The target is a PadR family transcriptional regulator from Desulfurococcus.

Target sequence: MQLDEHEVARTRLLTAPSRMLVLMHLGARRKVDFIRAGLGAGTIYYNLILLEKAGLVRKSGNEYRLTSKGRKLAEALYGFLLKAKEILGDTTLQE

Starting antibody Fv (each chain numbered sequentially; H: marks heavy-chain residues, L: light-chain residues, and target residues have no prefix): VH: QVQLVQSGAEVKKPGASVKVSCKASGYTFTDSYINWVRQAPGQGLEWMGEIYPLNGQAYYDEKFQGRVTMTRDTSISTAYMELSRLRSDDTAVYYCARTMTLSGGSPEYWGQGTTVTVSS VL: DIQMTQSPSFLSASVGDRVTITCRASQSVQYWLAWYQQKPEKAPKRLIYKASNLESGVPSRFSGSGSGTEFTLTISSLQPEDFATYYCQQELDDPHTFGQGTKLEIK

Predicted starting complex, target first:
């Protein structure tokens, strides 16, 4: 059982910075990867600054990588979403 | 149950490259990190880096950055570590080790080790 | 990089002794520390994870304690099979550094 990047980007169970951590766990490295998953550019810009300040993400050229702390949190968040999908079937909580 | 089986011993000359394989079985390969750790003769353990097989992203100790490449092939549940521009002080046993996610972040299952000897 | 310093580097002890090995981190690693046992020509075996959690199948004479920068591994009553080299490893920050090791030998 796995989650795809669009499911992650659309979940209403997590805030944007947490969704971005999970997307990076799944392979997102560049701003375009987050855009393709469905996040807005302003949201991406703002939250990458927050995640860097928190020591969860590190910038390297045009790419971003999870730090060791970031990987630990992203794993926990991914595990949460997998459990949520198991229980709810769909984590988007469509309005 | 969980097994990590590594490729056989290698003898290399300085300046060459070596690629060590680590075949995983007994678990879902994409669910755990694979670490690479080396140990020079009579010395301690040295963490080289880790790879996440699901996405193929690797995280290296900076001292190996530019010389090490960690990859995987999910179709055969195998991780690889390639070390280039070998020096005599790269002579070591190279281990792959699985980190069980969420249980501690450190490796709990280890391969048998691969001896790499670099001599002129 | 977080430096991990073990003490002592070498320890001679008798069967039945209580043995304590210390690991000090150059900065806080919180509880993200593991202990390993390694016998000659064998891969390391994890004994303790998250500073104090005993790995399944490891004898209860092994225990770990500490947090932040100071950690201990204790063997309450040394057995013949416990003569080995012991390593700590922090896993909070990259790189996930090991201590230099403590070799435990028969007196």
């Amino acid at each position: 059982m796995q989650l795809d990047e669009h499911e992650v980007a659309r979940t209403r169970l997590l805030t944007a910075p947490s969704r971005m951590l999970v997307l990076m766990h799944l392979g997102a490295r560049r701003k375009v990867d987050f855009i393709r998953a469905g996040l807005g550019a302003g949201t991406i810009y703002y939250n990458l600054i927050l995640l860097e300040k928190a020591g969860l993400v590190r910038k390297s050229g045009n790419e971003y990588r999870l730090t060791s702390k970031g990987r630990k949190l992203a794993e926990a968040l991914y595990g949460f979403l997998l459990k949520a999908k198991e229980i709810l079937g769909d984590t988007t909580l469509q309005e | 149950q969980v097994q990590l089986v590594q490729s056989g011993a290698e003898v290399k000359k300085p300046g060459a490259s070596v690629k060590v394989s680590c075949k995983a079985s007994g678990y879902t390969f994409t669910d755990s990190y694979i670490n690479w750790v080396r140990q020079a003769p009579g010395q301690g353990l040295e963490w080289m880096g880790e790879i996440y097989p699901l996405n193929g992203q690797a995280y290296y100790d900076e001292k190996f950055q530019g010389r090490v490449t960690m990859t995987r092939d999910t179709s055969i549940s195998t991780a690889y570590m390639e070390l280039s521009r070998l020096r005599s002080d790269d002579t070591a046993v190279y281990y792959c080790a699985r980190t069980m996610t969420l249980s501690g972040g450190s490796p709990e299952y280890w391969g048998q080790g691969t001896t790499v000897t670099v001599s002129s | 990089d977080i430096q991990m310093t073990q003490s002592p580097s070498f320890l001679s002890a008798s069967v039945g002794d209580r043995v304590t090995i210390t690991c000090r981190a150059s900065q806080s690693v919180q509880y993200w520390l593991a202990w390993y046992q390694q016998k000659p020509e064998k891969a390391p075996k994890r004994l303790i994870y998250k500073a104090s959690n005993l790995e399944s199948g490891v004898p209860s004479r092994f225990s770990g304690s500490g947090s932040g920068t100071e950690f201990t591994l204790t063997i309450s009553s040394l057995q013949p099979e416990d003569f080995a080299t012991y390593y700590c490893q922090q896993e909070l920050d990259d790189p996930h550094t090991f201590g230099q090791g403590t070799k435990l030998e028969i007196k």

All structures and outcomes here are computed predictions rather than measurements, and real binding may differ.

## Candidate 1: H:Tyr59Ile

H:Tyr59, in CDR-H2, lies against the target's Arg71, and isoleucine replaces its ring with a branched aliphatic group. Here's my read on the prediction for H:Tyr59Ile: probably no real difference in affinity. The isoleucine still meets Arg71 and also touches Thr67, while the salt bridge from L:Asp94 moves from Arg71 to Arg58. Another sizeable hydrophobic side chain can apparently stand in here, but the parent sequence keeps tyrosine.

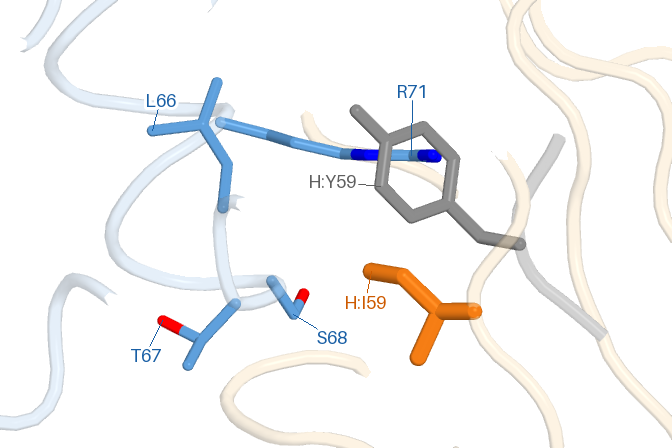
H:Tyr59Ile, with the old side chain gray, the new one orange, and target residues Leu66, Thr67, Ser68 and Arg71 blue. Only one of the repeated predictions is pictured each time, with dashes for its possible hydrogen bonds; the text counts only contacts that most of the models share.

## Candidate 2: H:Tyr59Ala

This change cuts the same tyrosine, Arg71's packing partner, back to a methyl group. For H:Tyr59Ala, the predicted call is worse. Alanine only grazes Arg65, L:Asp94 leaves Arg71 for Arg58 and Arg65, and H:Tyr52 loses its hydrogen bond to His25. Set beside isoleucine, this suggests that the position needs enough nonpolar bulk to reach Arg71. Tyrosine stays.

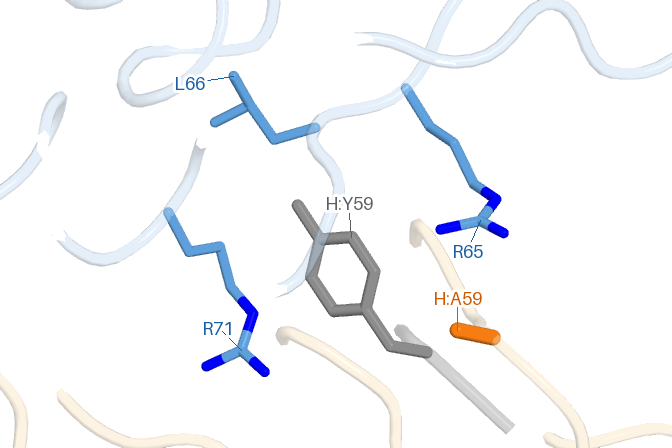
H:Tyr59Ala beside target residues Arg65, Leu66 and Arg71.

## Candidate 3: L:Asp94Glu

L:Asp94, in CDR-L3, forms a salt bridge with Arg71. Glutamate carries the same charge one methylene farther out. Now, when it comes to L:Asp94Glu, predicted binding gets far worse. The antibody can no longer be placed reliably on the target, so there are no new contacts to trust. I suspect the carboxylate's exact placement matters, since keeping the charge is not enough. The change is dropped.

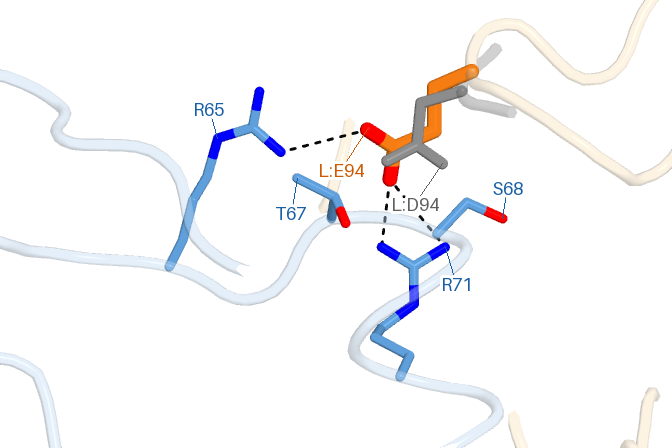
L:Asp94Glu with target residues Arg65, Thr67, Ser68 and Arg71.

## Candidate 4: L:Asp94Pro

Proline at the same position removes the charge that pairs with Arg71 and restricts the loop's backbone. Modelled binding after L:Asp94Pro is sharply reduced. Again no dependable binding mode emerges. Lost charge and altered loop shape are both possible causes, and together with glutamate this points to a site suited to aspartate's particular geometry. The parent sequence stands.

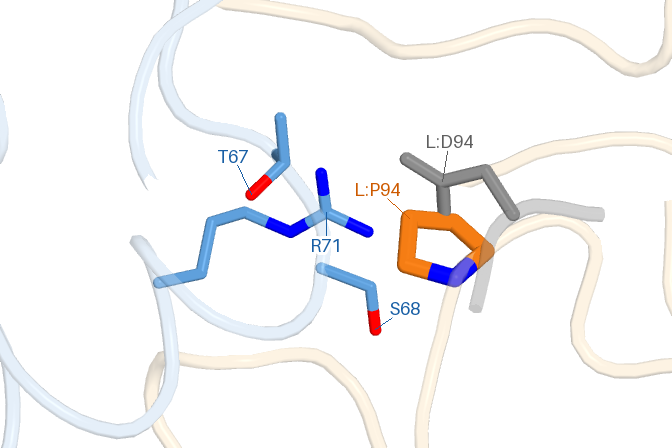
L:Asp94Pro laid onto the parent's pose, with target residues Thr67, Ser68 and Arg71.

## Candidate 5: H:Tyr52Asn

H:Tyr52, in CDR-H2, rests against the target's His25 and hydrogen-bonds to it. Asparagine is much smaller but still polar. My read on the prediction for H:Tyr52Asn is a probable gain in affinity, and this becomes the parent sequence.

The asparagine hardly reaches His25, but nearby H:Asn55 gains a hydrogen bond to the Met24 backbone, while H:Leu102 loses contact with Glu75. The new residue's own contacts don't explain the gain. Removing the ring may let the loop settle more comfortably against the target.

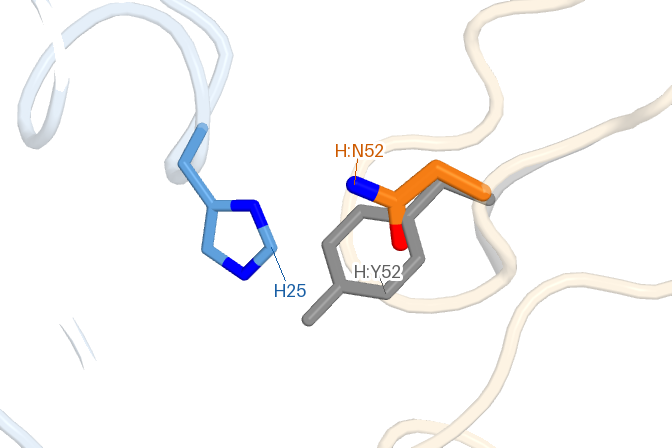
H:Tyr52Asn next to the target's His25.

## Candidate 6: L:Asp94Glu with H:Asn52

In the new parent sequence, L:Asp94 still pairs with Arg71, and it is again lengthened to glutamate. The computed call on L:Asp94Glu is far worse. As before, the complex has no trustworthy arrangement. The preference for the shorter acid seems to hold with either residue at H:52, and aspartate is retained.

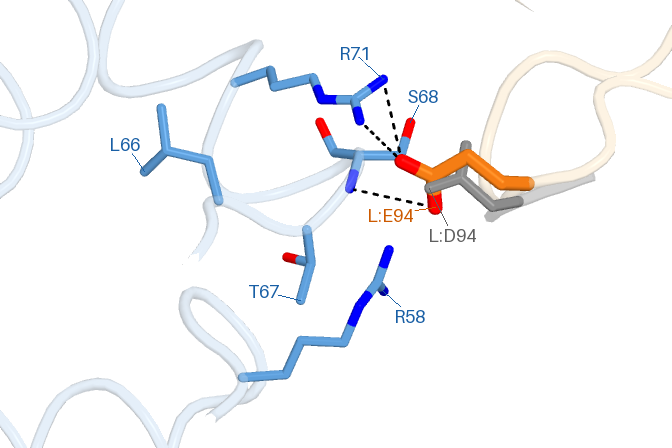
L:Asp94Glu with target residues Arg58, Leu66, Thr67, Ser68 and Arg71.

## Candidate 7: H:Tyr33Leu

H:Tyr33, in CDR-H1, also leans on Arg71. Leucine is hydrophobic but has neither the flat ring nor the hydroxyl. When it comes to H:Tyr33Leu, binding is expected to get much worse.

Leucine still touches Arg71, but the antibody shifts. H:Ser103 picks up Glu75, while H:Asn55 loses its hydrogen bonds to the Met24 and His25 backbone and its contact with Gly27. The ring probably helps set an orientation in which CDR-H2 can reach that patch. The change is not kept.

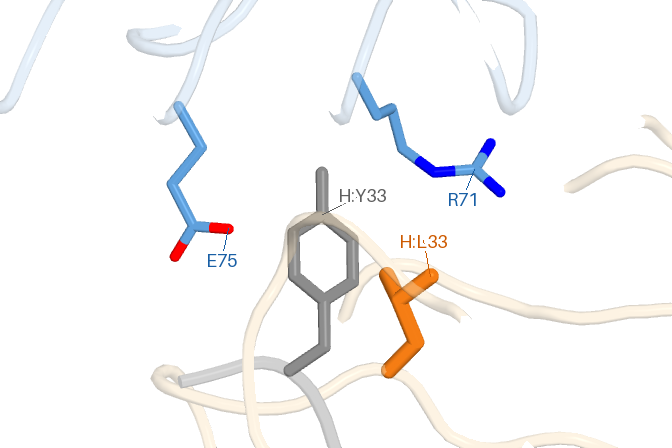
H:Tyr33Leu beside target residues Arg71 and Glu75.

## Candidate 8: L:Trp32Pro

L:Trp32, in CDR-L1, lays its indole against Lys72, and the change puts proline's small ring in its place. Predicted binding after L:Trp32Pro is greatly reduced. Proline makes no consistent contact with the target, and the antibody docks differently. An aromatic face suits lysine's long chain and positive tip, so losing it is a likely cause, although proline may also distort the loop. Tryptophan stays.

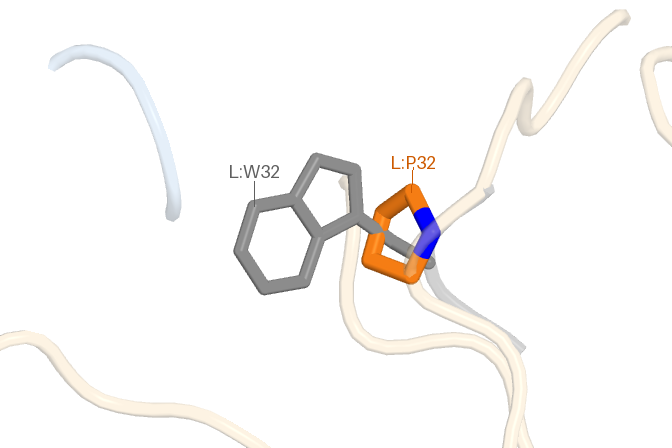
L:Trp32Pro, with the parent antibody laid onto the new pose and no target residue near enough to draw.

## Candidate 9: H:Asn55Pro

H:Asn55, in CDR-H2, hydrogen-bonds to the backbone of Met24 and His25 and touches Gly27. Proline replaces its amide with a compact nonpolar ring. Here's my read on H:Asn55Pro: probably a gain in modelled affinity. It joins the parent sequence.

Proline nestles against Leu26 and Gly27, where a target helix gives way to a loop. H:Leu54 now meets Leu26 too, and H:Asn52 hydrogen-bonds to both the backbone and side chain of His25. Proline plausibly holds CDR-H2 in a shape that lets these neighbours engage.

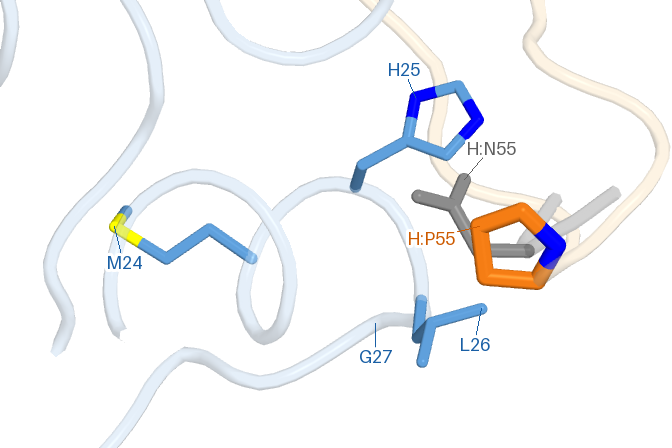
H:Asn55Pro with target residues Met24, His25, Leu26 and Gly27.

## Candidate 10: H:Leu102Pro

H:Leu102, in CDR-H3, touches Lys72 and Glu75, and proline shortens its reach while stiffening the backbone. For H:Leu102Pro, the predicted call is no real difference. Proline keeps the Glu75 contact and gives up Lys72, while H:Tyr33 comes against Glu75. These adjustments may balance, or leucine's contact with Lys72 may be worth little. The parent sequence keeps leucine.

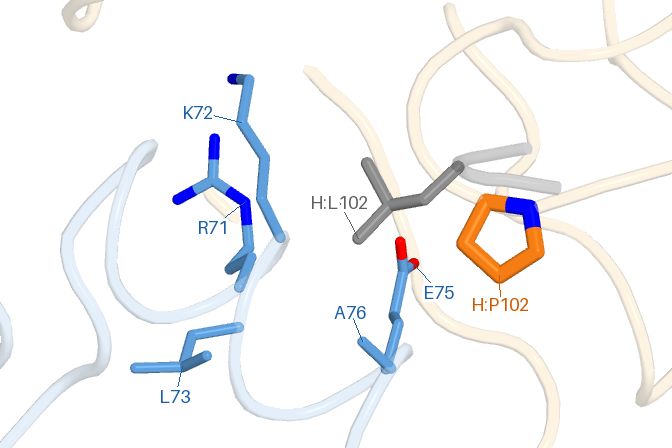
H:Leu102Pro with target residues Arg71, Lys72, Leu73, Glu75 and Ala76.

## Candidate 11: L:Glu91Ser

L:Glu91, in CDR-L3, hydrogen-bonds to Ser68 and Lys72 through its own backbone. Serine makes the side chain small and neutral. Now, with L:Glu91Ser, predicted binding gets better, and the change is carried forward.

The backbone bonds persist. Elsewhere, H:Tyr33 meets Glu75, H:Gln57 meets Arg65, and H:Thr101 takes over from H:Leu102 against Lys72. Glutamate had no salt bridge to the target, so I infer that its bulk or charge was a burden, and that removing it lets the heavy chain seat better.

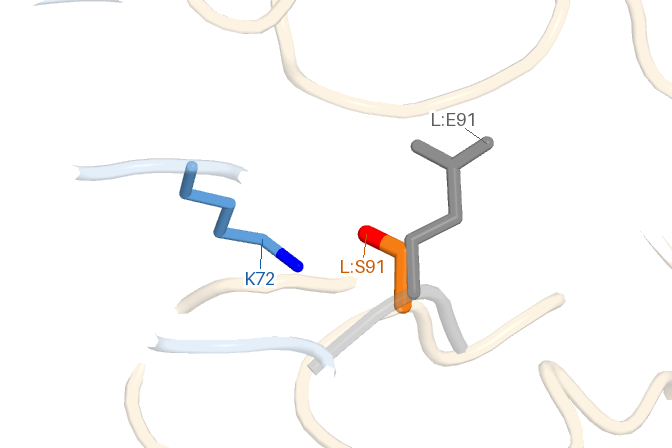
L:Glu91Ser near the target's Lys72.

## Candidate 12: H:Tyr59Asn

H:Tyr59 now lies against both Leu66 and Arg71, and asparagine exchanges its ring for a short polar amide. Computed binding after H:Tyr59Asn is strongly reduced. Asparagine hydrogen-bonds to Arg65 and still touches Arg71, but no longer reaches Leu66. The new bond apparently cannot pay for the lost nonpolar surface, which fits the earlier tolerance of isoleucine and the loss with alanine. Tyrosine is retained.

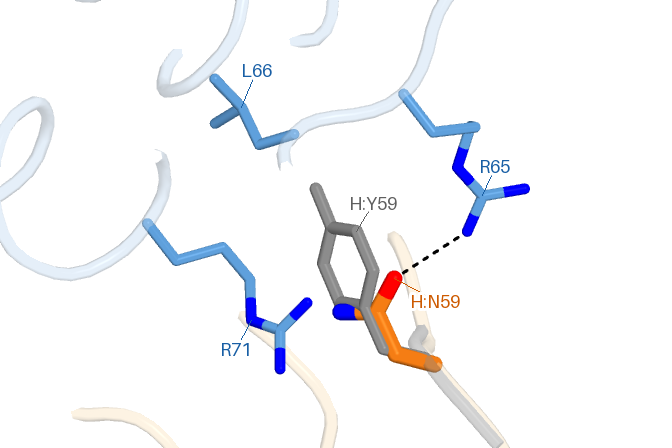
H:Tyr59Asn among target residues Arg65, Leu66 and Arg71.

## Candidate 13: H:Asp31Asn

H:Asp31, in CDR-H1, only brushes Glu75. Asparagine removes its charge with little change in shape. My read on H:Asp31Asn is probably no real difference in predicted affinity. The new side chain is just as peripheral, so any repulsion between the two acids was presumably weak. The parent sequence is unchanged.

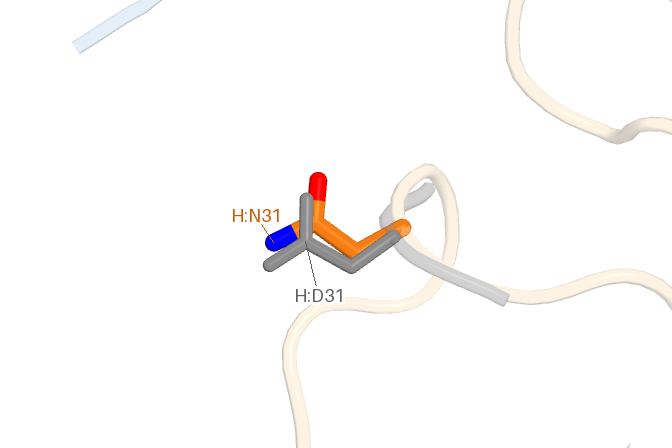
H:Asp31Asn, with no target residue close enough to be shown.

## Candidate 14: L:Leu92Asp

L:Leu92, in CDR-L3, rests on Lys69 and makes a backbone hydrogen bond to Ser68. Aspartate puts a negative charge beside that lysine. The modelled call on L:Leu92Asp is about the same.

A salt bridge to Lys69 replaces leucine's contacts, and H:Thr101 trades its backbone hydrogen bond to Glu75 for packing. Pairing charges carries a desolvation cost, and here the bridge seems only to offset what is lost. Leucine stays.

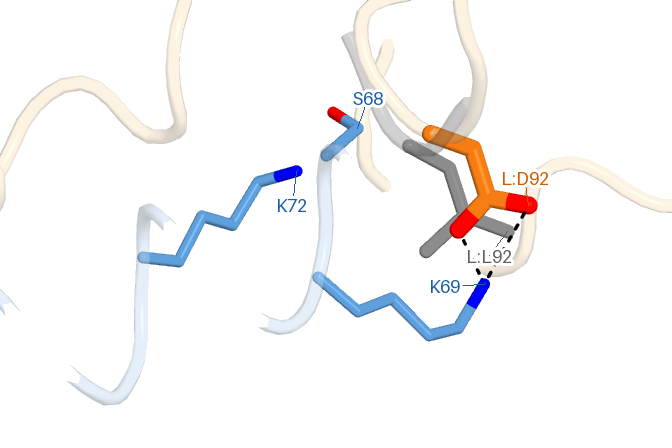
L:Leu92Asp with target residues Ser68, Lys69 and Lys72.

## Candidate 15: L:His96Trp

L:His96, in CDR-L3, hydrogen-bonds to Ser68. Tryptophan also offers a ring NH, on a much larger frame. When it comes to L:His96Trp, expected binding gets far worse. The bond to Ser68 survives, but H:Gln57 comes away from Arg65 and H:Tyr59 from Leu66. The indole may crowd the junction of the two chains and ease CDR-H2 off the target's strand. Histidine is kept.

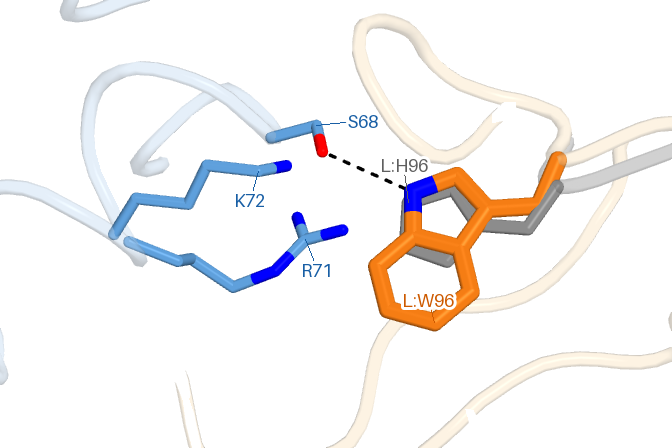
L:His96Trp beside target residues Ser68, Arg71 and Lys72.

## Candidate 16: H:Pro55Leu

H:Pro55 sits against Leu26 and Gly27. Leucine is also nonpolar, but is larger and frees the backbone. Predicted binding after H:Pro55Leu is much reduced. The antibody shifts, and leucine makes only glancing contact with His25. H:Asn52 loses its hydrogen bonds to His25, and H:Leu54 leaves Leu26. Proline's shape and rigidity therefore seem to matter more than hydrophobicity alone, and it remains in the parent sequence.

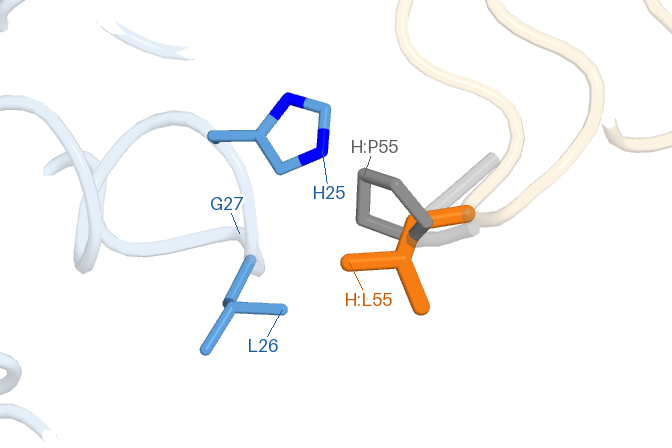
H:Pro55Leu with target residues His25, Leu26 and Gly27.

## The resulting sequence and the target's preferences

The best design in the series is candidate 11, which combines H:Tyr52Asn/H:Asn55Pro/L:Glu91Ser. It is predicted to bind far better than the starting antibody, and its interface is modelled with confidence.

Final sequence: VH: QVQLVQSGAEVKKPGASVKVSCKASGYTFTDSYINWVRQAPGQGLEWMGEINPLPGQAYYDEKFQGRVTMTRDTSISTAYMELSRLRSDDTAVYYCARTMTLSGGSPEYWGQGTTVTVSS VL: DIQMTQSPSFLSASVGDRVTITCRASQSVQYWLAWYQQKPEKAPKRLIYKASNLESGVPSRFSGSGSGTEFTLTISSLQPEDFATYYCQQSLDDPHTFGQGTKLEIK

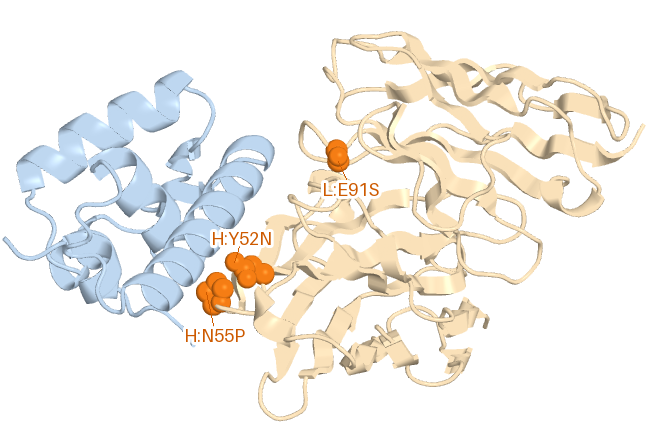
The whole final complex, with the target pale blue, the antibody pale orange, and the side chains that differ from the start as orange spheres.

The predictions favor a binder that grips the helical face bearing Ser68, Lys69, Arg71, Lys72 and Glu75. Arg71 is surrounded by two acids, H:Glu50 and L:Asp94, and two packing residues, an aromatic at H:33 and a sizeable hydrophobic side chain at H:59. Lys72 lies against L:Trp32 and H:Thr101, which also hydrogen-bonds to Glu75. Ser68 is held by L:His96 and the CDR-L3 backbone, where small, neutral serine is preferred to glutamate at L:91.

At the second patch, His25 to Gly27, they favor a compact, constrained CDR-H2, with asparagine at H:52 for hydrogen bonds and H:Leu54 and H:Pro55 for packing. H:Gln57, the H:Ala58 backbone and H:Tyr59 extend that contact along the strand at Arg65 and Leu66.

H:31, H:102 and L:92 tolerate the changes tried, without predicted benefit. The predictions argue against glutamate or proline at L:94, small side chains at H:59, leucine at H:33 or H:55, proline at L:32, and tryptophan at L:96, even where the new residue keeps a contact or adds a hydrogen bond.